# Exploring a nanobody's interface with DNA polymerase III subunit theta

The target was DNA polymerase III subunit theta from Dickeya.

Target sequence: MYNIAEKTEDERNKINVDLAASGVAYRERLNIPVIPKDIEEKQPEYLKTYFRERLEHYRQVSKTLPKADSPEYASMRDDVPPSK

Starting nanobody: QVQLQESGGGLVQAGGSLRLSCAGSGRTELIYIMAWFRQAPGKEREFVSSIHTALGIAVYRDSVKGRFTIARDNAANAVYLQMNSLKPEDTAVYYCAALTLTDSGWYWGQGTQVTVSS

Folding the sequences together gives this model.
């Protein structure tokens, strides 16, 4: 019979995989070095496909953050006063 | 499933400091990014800073880097924005925002006014 403790562990494992995938997407958006395959290899085997699916989801969501090379970041680095 | 409440805004002279707080409630364990945005009158809302809750990596718009610090209180499910060396250009309504593992859109607080006088 299905064990409640195993279900709780499975849910916790999925949350940890989601956090790992969201972390990769965050670093990618902000041009912070990351190798997605290295992160995937650290995930439980049965959740590696889940990791890849969630990574794509977080890549889409992260588009709501400024991209690292956006004019917002670049204009602020040139010592020129912010445009009005 | 998540509610955000800002506090700590006010009036301050240029060169001064303020600390904004954002308390989360509800399903806060699902939050993976906490962020601050701001909006001055007649301008579009702009990104200020974010932190990834698992990585602890913070990012800042260049104009506030070195002056503002975002920090997370793990025990209180809260985020703070320490704002130092404030300039009149920092005058805006500051919004706390969050992304969750289950939703694709931002949750927003109500905003807190920061006014920096010359």
């Amino acid at each position: 019979m299905y064990n409640i403790a195993e279900k709780t562990e499975d849910e916790r494992n999925k949350i940890n995989v989601d956090l790992a995938a969201s972390g990769v997407a965050y670093r990618e958006r902000l041009n912070i070095p990351v190798i997605p395959k290295d992160i995937e290899e650290k995930q439980p085997e049965y959740l590696k496909t889940y990791f890849r699916e969630r990574l794509e989801h977080y890549r889409q969501v992260s588009k709501t953050l400024p991209k690292a090379d956006s004019p917002e970041y670049a204009s602020m680095r040139d010592d020129v006063p912010p445009s009005k | 499933q998540v509610q955000l409440q800002e506090s700590g805004g006010g009036l301050v002279q240029a060169g001064g400091s303020l600390r904004l707080s954002c308390a989360g409630s509800g399903r806060t364990e699902l939050i993976y990014i906490m962020a601050w945005f701001r909006q001055a009158p007649g301008k579009e809302r702009e990104f200020v800073s974010s932190i990834h809750t698992a990585l602890g990596i913070a990012v800042y718009r260049d104009s506030v880097k070195g002056r503002f610090t975002i920090a997370r209180d793990n025990a209180a499910n809260a985020v703070y924005l320490q704002m130092n060396s404030l300039k009149p250009e920092d005058t805006a309504v500051y919004y706390c925002a969050a992304l969750t593992l289950t939703d694709s859109g931002w949750y927003w607080g109500q905003g807190t006014q920061v006014t920096v006088s010359s």

All structures and binding outcomes here were predicted by computer, and none was measured.

## 1. A58M/L99S

In the binder, numbered sequentially, Ala58 of CDR2 grazed target Tyr26, and Leu99 of CDR3 rested against target Val61. With methionine and serine in their places, predicted binding was far weaker. No reliable pose emerged, so added bulk and a lost hydrophobic contact both remained possible causes.

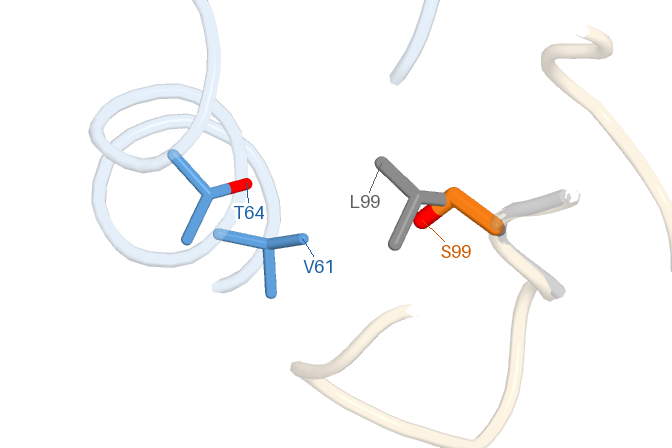
L99S on the earlier pose near target Val61 and Thr64, with the old side chain gray, the new one orange and target residues blue. Only one of the repeated predictions is pictured each time, with dashes for its possible hydrogen bonds; some don't hold up in repeat predictions, and the text doesn't count them.

## 2. Y32L/L99I

Binder Tyr32, in CDR1, lay against target Ser22 and Tyr58, while Leu99 met target Val61. This mutant was predicted to bind much more weakly and could not be placed with confidence. Both replacements were hydrophobic, suggesting that shape mattered at one or both sites.

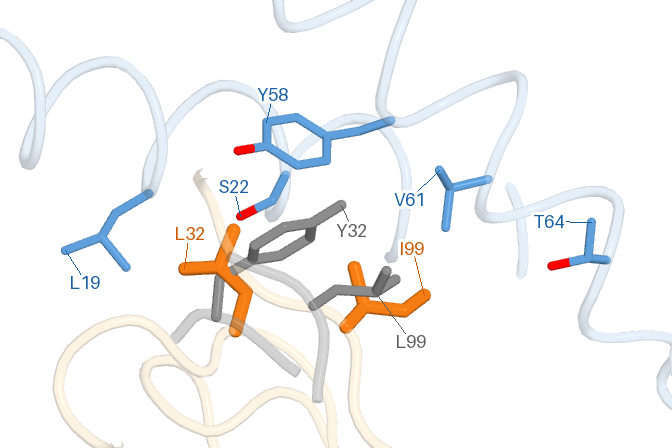
Y32L/L99I near target Ser22, Tyr58 and Val61.

## 3. H52S/W106I

The binder's His52, in CDR2, hydrogen-bonded to target Ser22 and the Gly23 backbone and touched Tyr26. Its Trp106, in CDR3, hydrogen-bonded to target Thr64 and leaned on Leu65. Shrinking both made predicted binding far weaker. The pose was uncertain, but the shorter side chains probably could not reach the same partners.

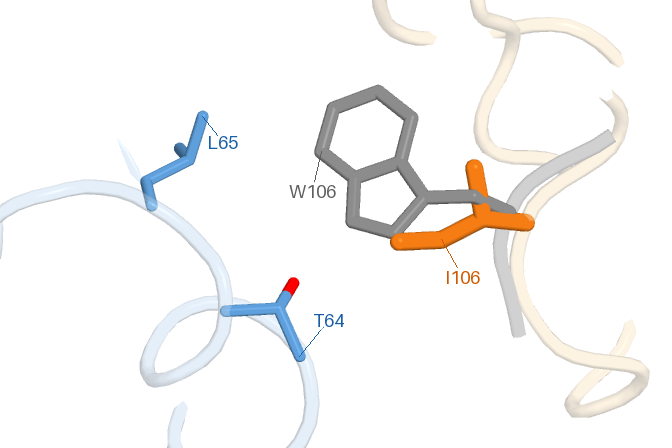
W106I on the earlier pose, beside target Thr64 and Leu65.

## 4. Y32F/L101Q

Binder Tyr32 contacted target Ser22 and Tyr58. Leu101, in CDR3, touched target Asp18, Leu19 and Tyr58, with backbone hydrogen bonds to Arg54 and Tyr58. The mutant was predicted to bind more weakly. Phe32 kept the tyrosine's contacts, whereas polar Gln101 lost target Leu19 and Tyr58. That hinted at glutamine as the cause, though neither replacement was tested alone.

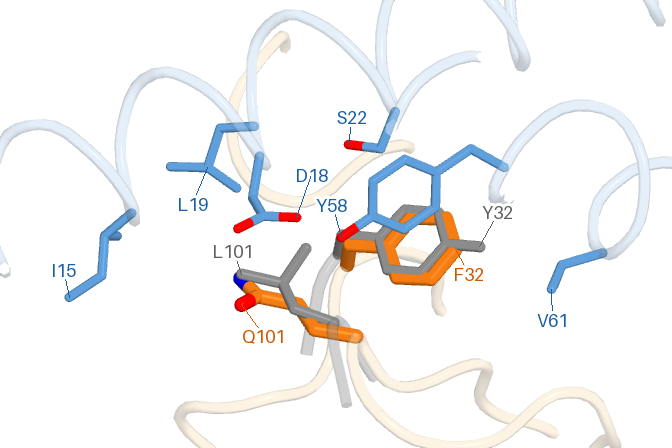
Y32F/L101Q near target Asp18, Leu19, Ser22 and Tyr58.

## 5. I57R

In CDR2, binder Ile57 nestled against target Tyr26 and Ile32, its backbone hydrogen-bonded to Tyr26. Arginine made predicted binding much weaker, leaving no dependable pose. A long, charged side chain probably suited this hydrophobic patch poorly, especially near the target's own Arg27.

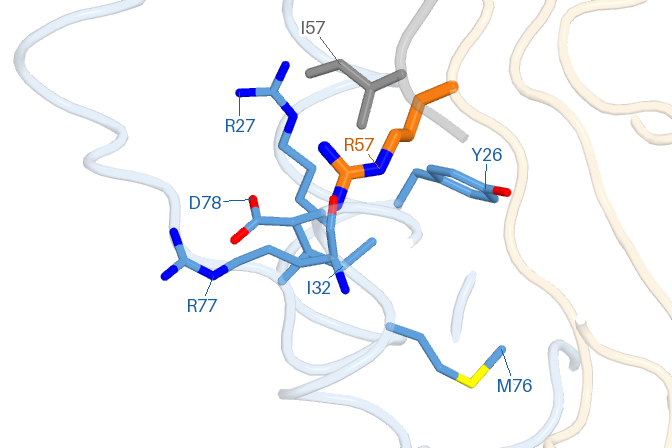
I57R near target Tyr26, Arg27 and Ile32.

## 6. Y32D

Aspartate replaced binder Tyr32, the ring adjoining target Ser22 and Tyr58. This mutant was predicted to bind far more weakly. Its placement was unresolved, but it likely paid for losing aromatic surface and bringing a charge into the interface.

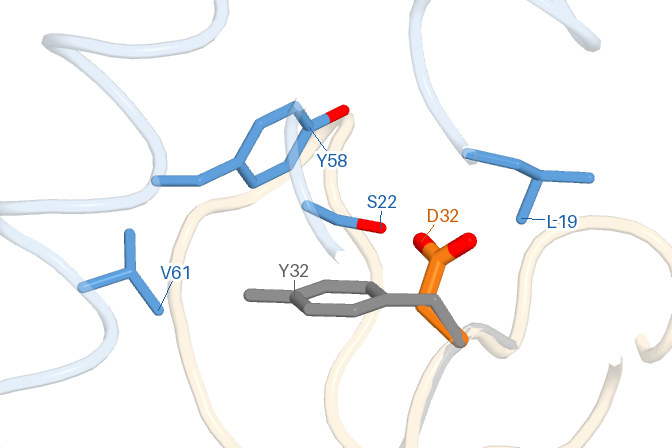
Y32D on the earlier pose, near target Ser22 and Tyr58.

## 7. Y32Q/S50T

Binder Tyr32, next to target Ser22 and Tyr58, changed together with CDR2's Ser50, which hydrogen-bonded to target Tyr26. Predicted binding was much weaker, with no trustworthy model of the complex. Because threonine retained a hydroxyl, the missing ring was a plausible cause, though crowding at position 50 could not be excluded.

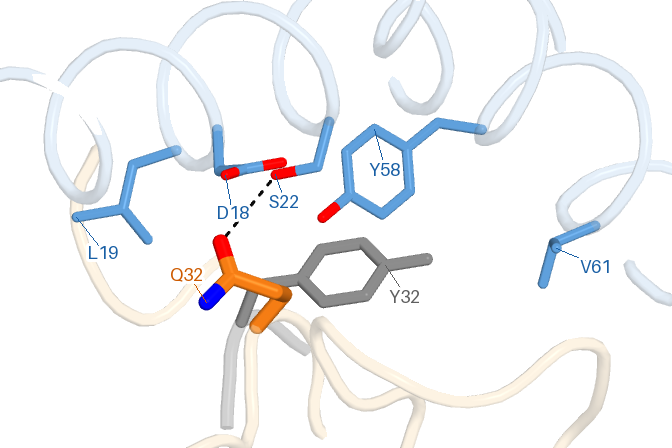
Y32Q near target Asp18, Ser22 and Tyr58.

## 8. Y32V/A58E

Valine replaced the binder tyrosine facing target Ser22 and Tyr58, and glutamate replaced the alanine brushing target Tyr26. The result was far weaker predicted binding and no clear pose. Ring loss again fitted the outcome, although the new charge may also have hurt.

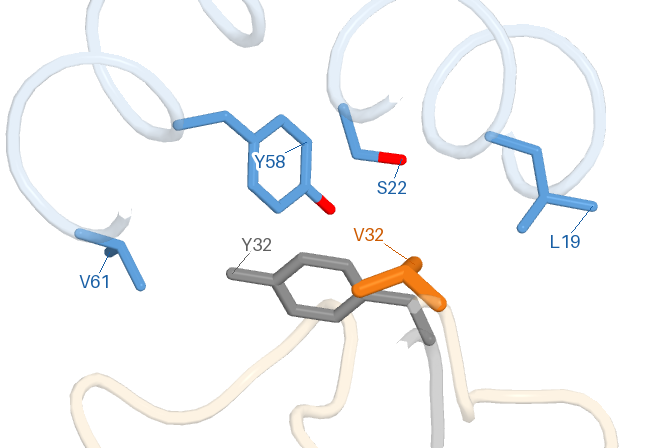
Y32V near target Leu19, Ser22 and Tyr58.

## 9. I33Y

Binder Ile33, in CDR1, sat against target Tyr26. With tyrosine there, the mutant was predicted to bind more tightly and became the running best. Tyr33 reached both Tyr26 and Leu65 of the target, and bridging them with a larger ring probably helped. The pose also shifted: among other changes, binder Leu30 met target Ile15, while binder Ser50 lost its hydrogen bond.

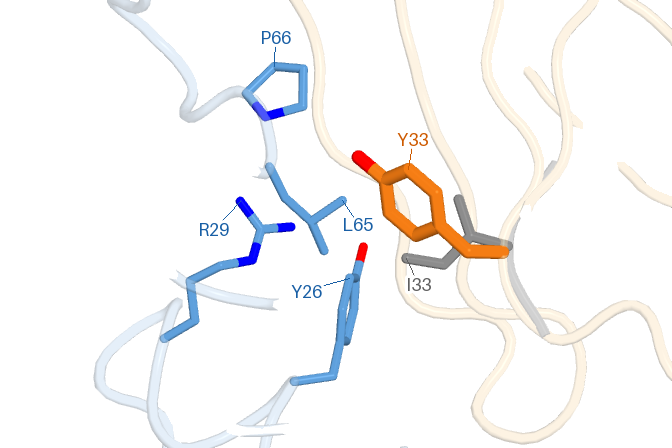
I33Y near target Tyr26 and Leu65, with the old binder laid onto the new pose.

## 10. I57M

Methionine replaced binder Ile57, the neighbor of target Tyr26 and Ile32. Predicted binding was weaker than for the running best. In a shifted pose, Met57 touched target Arg27 and Ile32 and kept the backbone hydrogen bond to Tyr26, but no longer nestled against that residue. Isoleucine's compact, branched shape seemed the better fit.

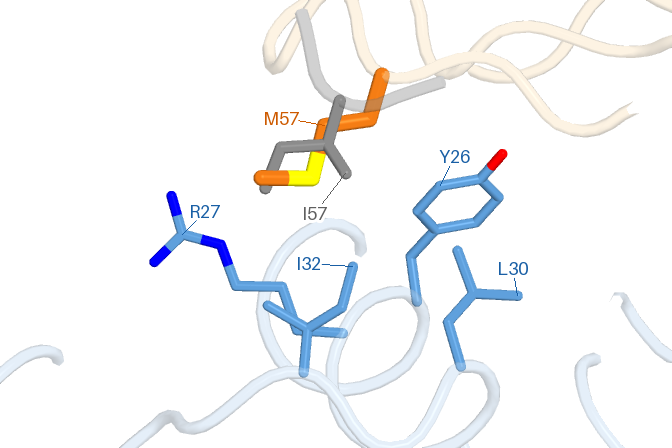
I57M near target Tyr26, Arg27 and Ile32.

## 11. Y33I/W106L

Binder Tyr33 spanned target Tyr26 and Leu65, while Trp106 now touched target Leu65 and hydrogen-bonded to Tyr73. With both rings replaced, the mutant was predicted to bind much more weakly. It lacked a convincing pose. Since the starting design had tolerated Ile33, losing the broad tryptophan probably contributed.

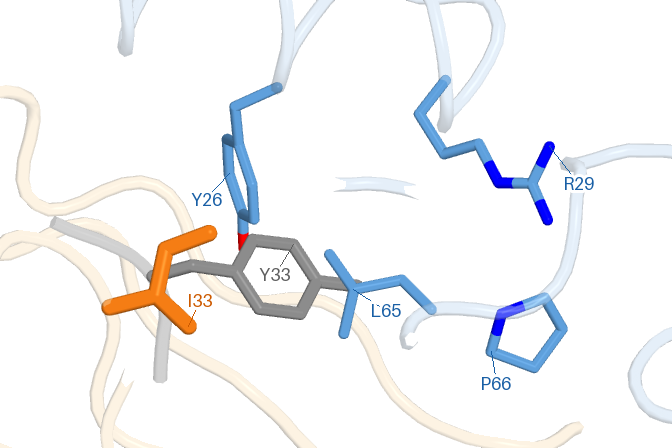
Y33I near target Tyr26, Leu65 and Pro66.

## 12. Y32W/T102R

Binder Tyr32 still met target Ser22 and Tyr58, whereas CDR3's Thr102 had no consistent partner. Predicted binding grew stronger, and both replacements joined I33Y in the running best.

Trp32 kept the old contacts and added target Val61 and Leu65. Arg102 formed salt bridges with target Glu11 and Asp18, plus a backbone hydrogen bond to Tyr58. The gain could have come from wider hydrophobic coverage, complementary charge, or both.

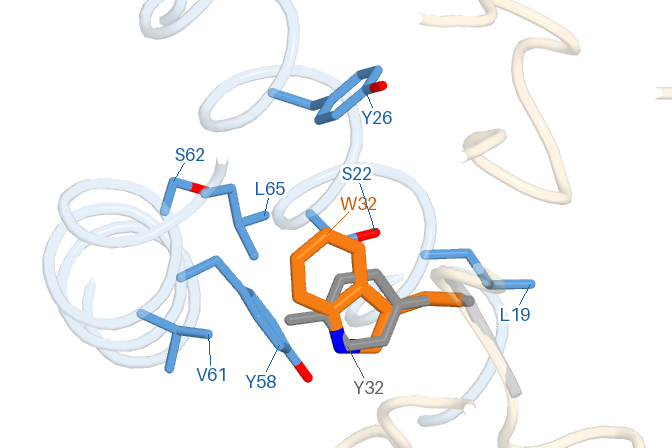
Y32W near target Ser22, Tyr58, Val61 and Leu65.

## 13. V59H/D103E

Binder Val59, in CDR2, touched target Leu30, and Asp103, in CDR3, only skimmed target His57. This mutant was predicted to bind more tightly and took over as the running best.

His59 kept target Leu30 and reached the loop of Pro66, Lys67 and Ala68, hydrogen-bonding to the Lys67 backbone. Glu103 bonded through its own backbone to target His57, and binder Ser50 regained its bond to target Tyr26. Histidine's polar ring seemed well suited to the loop, but either replacement could have helped.

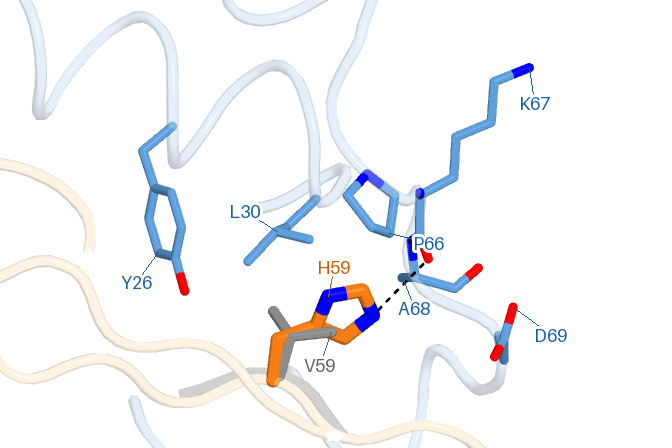
V59H near target Leu30, Pro66 and Lys67, with the old binder laid onto the new pose.

## 14. Y33H/R102V

Binder Tyr33 lay across target Tyr26 and Leu65. Arg102 paired with target Glu11 and Asp18 and hydrogen-bonded to Tyr50 and Tyr58. Replacing both left predicted binding far weaker. His33 kept the tyrosine's partners, but Val102 found no lasting contact, and the shifted pose lost hydrogen bonds from binder His59 and Glu103. Arginine's removal offered a likely explanation, although it was not isolated.

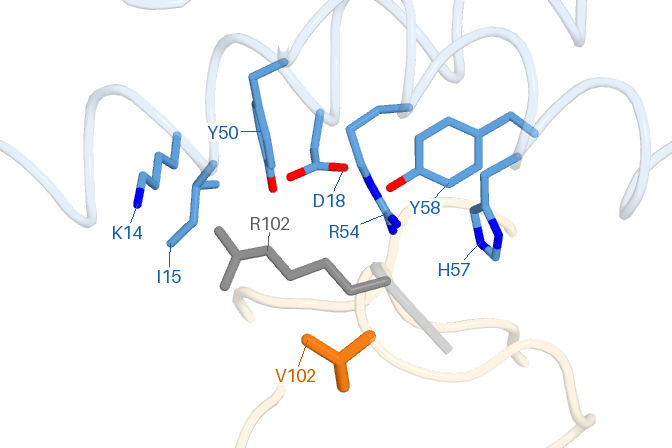
R102V near target Asp18, Tyr50 and Tyr58.

## 15. H59L/L101Y

Binder His59 linked target Leu30 to the loop around Lys67, and Leu101 touched target Ile15, Asp18, Leu19 and Tyr58. The mutant was predicted to bind far more weakly. Leu59 lost target Pro66 and the hydrogen bond to Lys67. Tyr101 kept its neighbors and added backbone hydrogen bonds, but the pose moved, separating binder Arg102 from target Glu11. A looser hold on the loop or tyrosine's bulk may have been responsible.

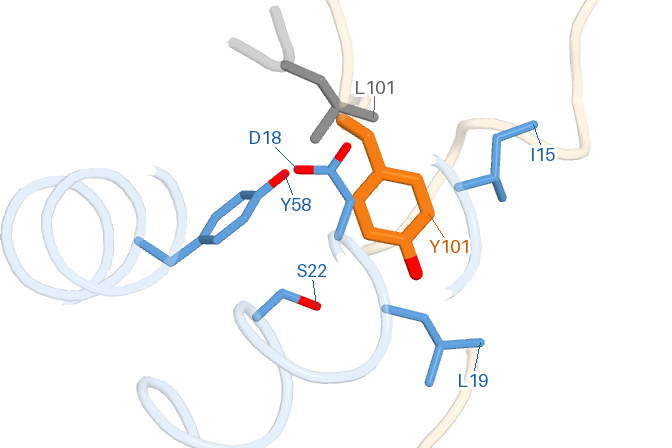
L101Y near target Ile15, Asp18, Leu19 and Tyr58.

## 16. L101N

Asparagine replaced binder Leu101 amid target Ile15, Asp18, Leu19 and Tyr58. Predicted binding was essentially unchanged, and the running best kept its leucine. Asn101 touched Asp18 and made a backbone hydrogen bond to Arg54 of the target, while binder Arg102 lost both salt bridges in a shifted pose. The contacts did not explain why these losses cost so little.

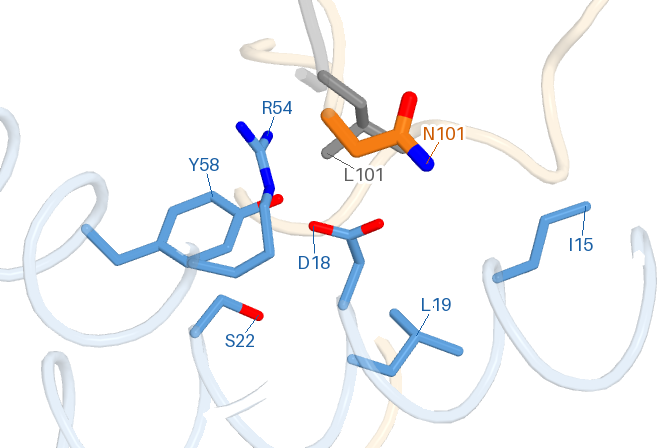
L101N near target Asp18, Arg54 and Tyr58.

## What the predictions favored

The best design carried Y32W/I33Y/V59H/T102R/D103E. It had a confidently modelled interface and was predicted to bind far more tightly than the starting nanobody.

Final sequence: QVQLQESGGGLVQAGGSLRLSCAGSGRTELIWYMAWFRQAPGKEREFVSSIHTALGIAHYRDSVKGRFTIARDNAANAVYLQMNSLKPEDTAVYYCAALTLRESGWYWGQGTQVTVSS

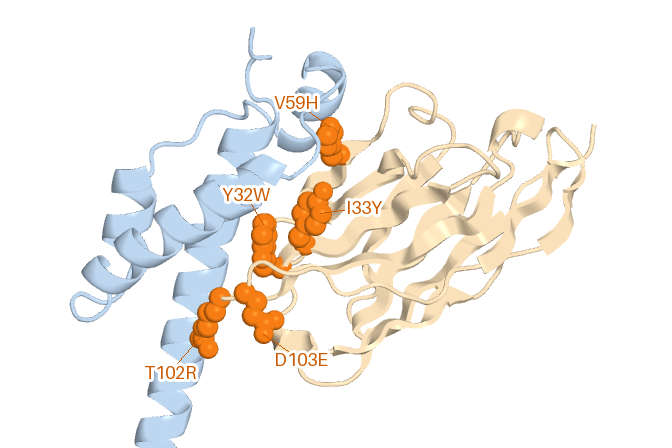
The final complex, with the target pale blue, the binder pale orange and changed side chains as orange spheres.

The predictions favored large aromatics in CDR1: Trp32 against target Ser22, Tyr58 and Leu65, and Tyr33 across target Tyr26 and Leu65. Of the retained replacements, only I33Y was tested alone.

In CDR2, they favored branched, hydrophobic Ile57 beside target Tyr26 and Ile32, surrounded by hydrogen-bonding side chains: Ser50 for target Tyr26, His52 for target Ser22 and Gly23, and His59 for the target's Lys67 backbone.

In CDR3, the favored combination placed Arg102 by target Glu11 and Asp18, the Glu103 backbone by target His57, and hydrophobic Leu99 and Trp106 against target Leu65. Position 101 accepted leucine or similarly sized asparagine, and the latter suggested that the salt bridges were not indispensable.

The predictions argued against nonaromatic residues at binder position 32 and against arginine or methionine at 57. With less certainty, because the replacements came in pairs, they also discouraged shrinking His52, Arg102 or Trp106, replacing Leu99, and enlarging Ala58 or Leu101.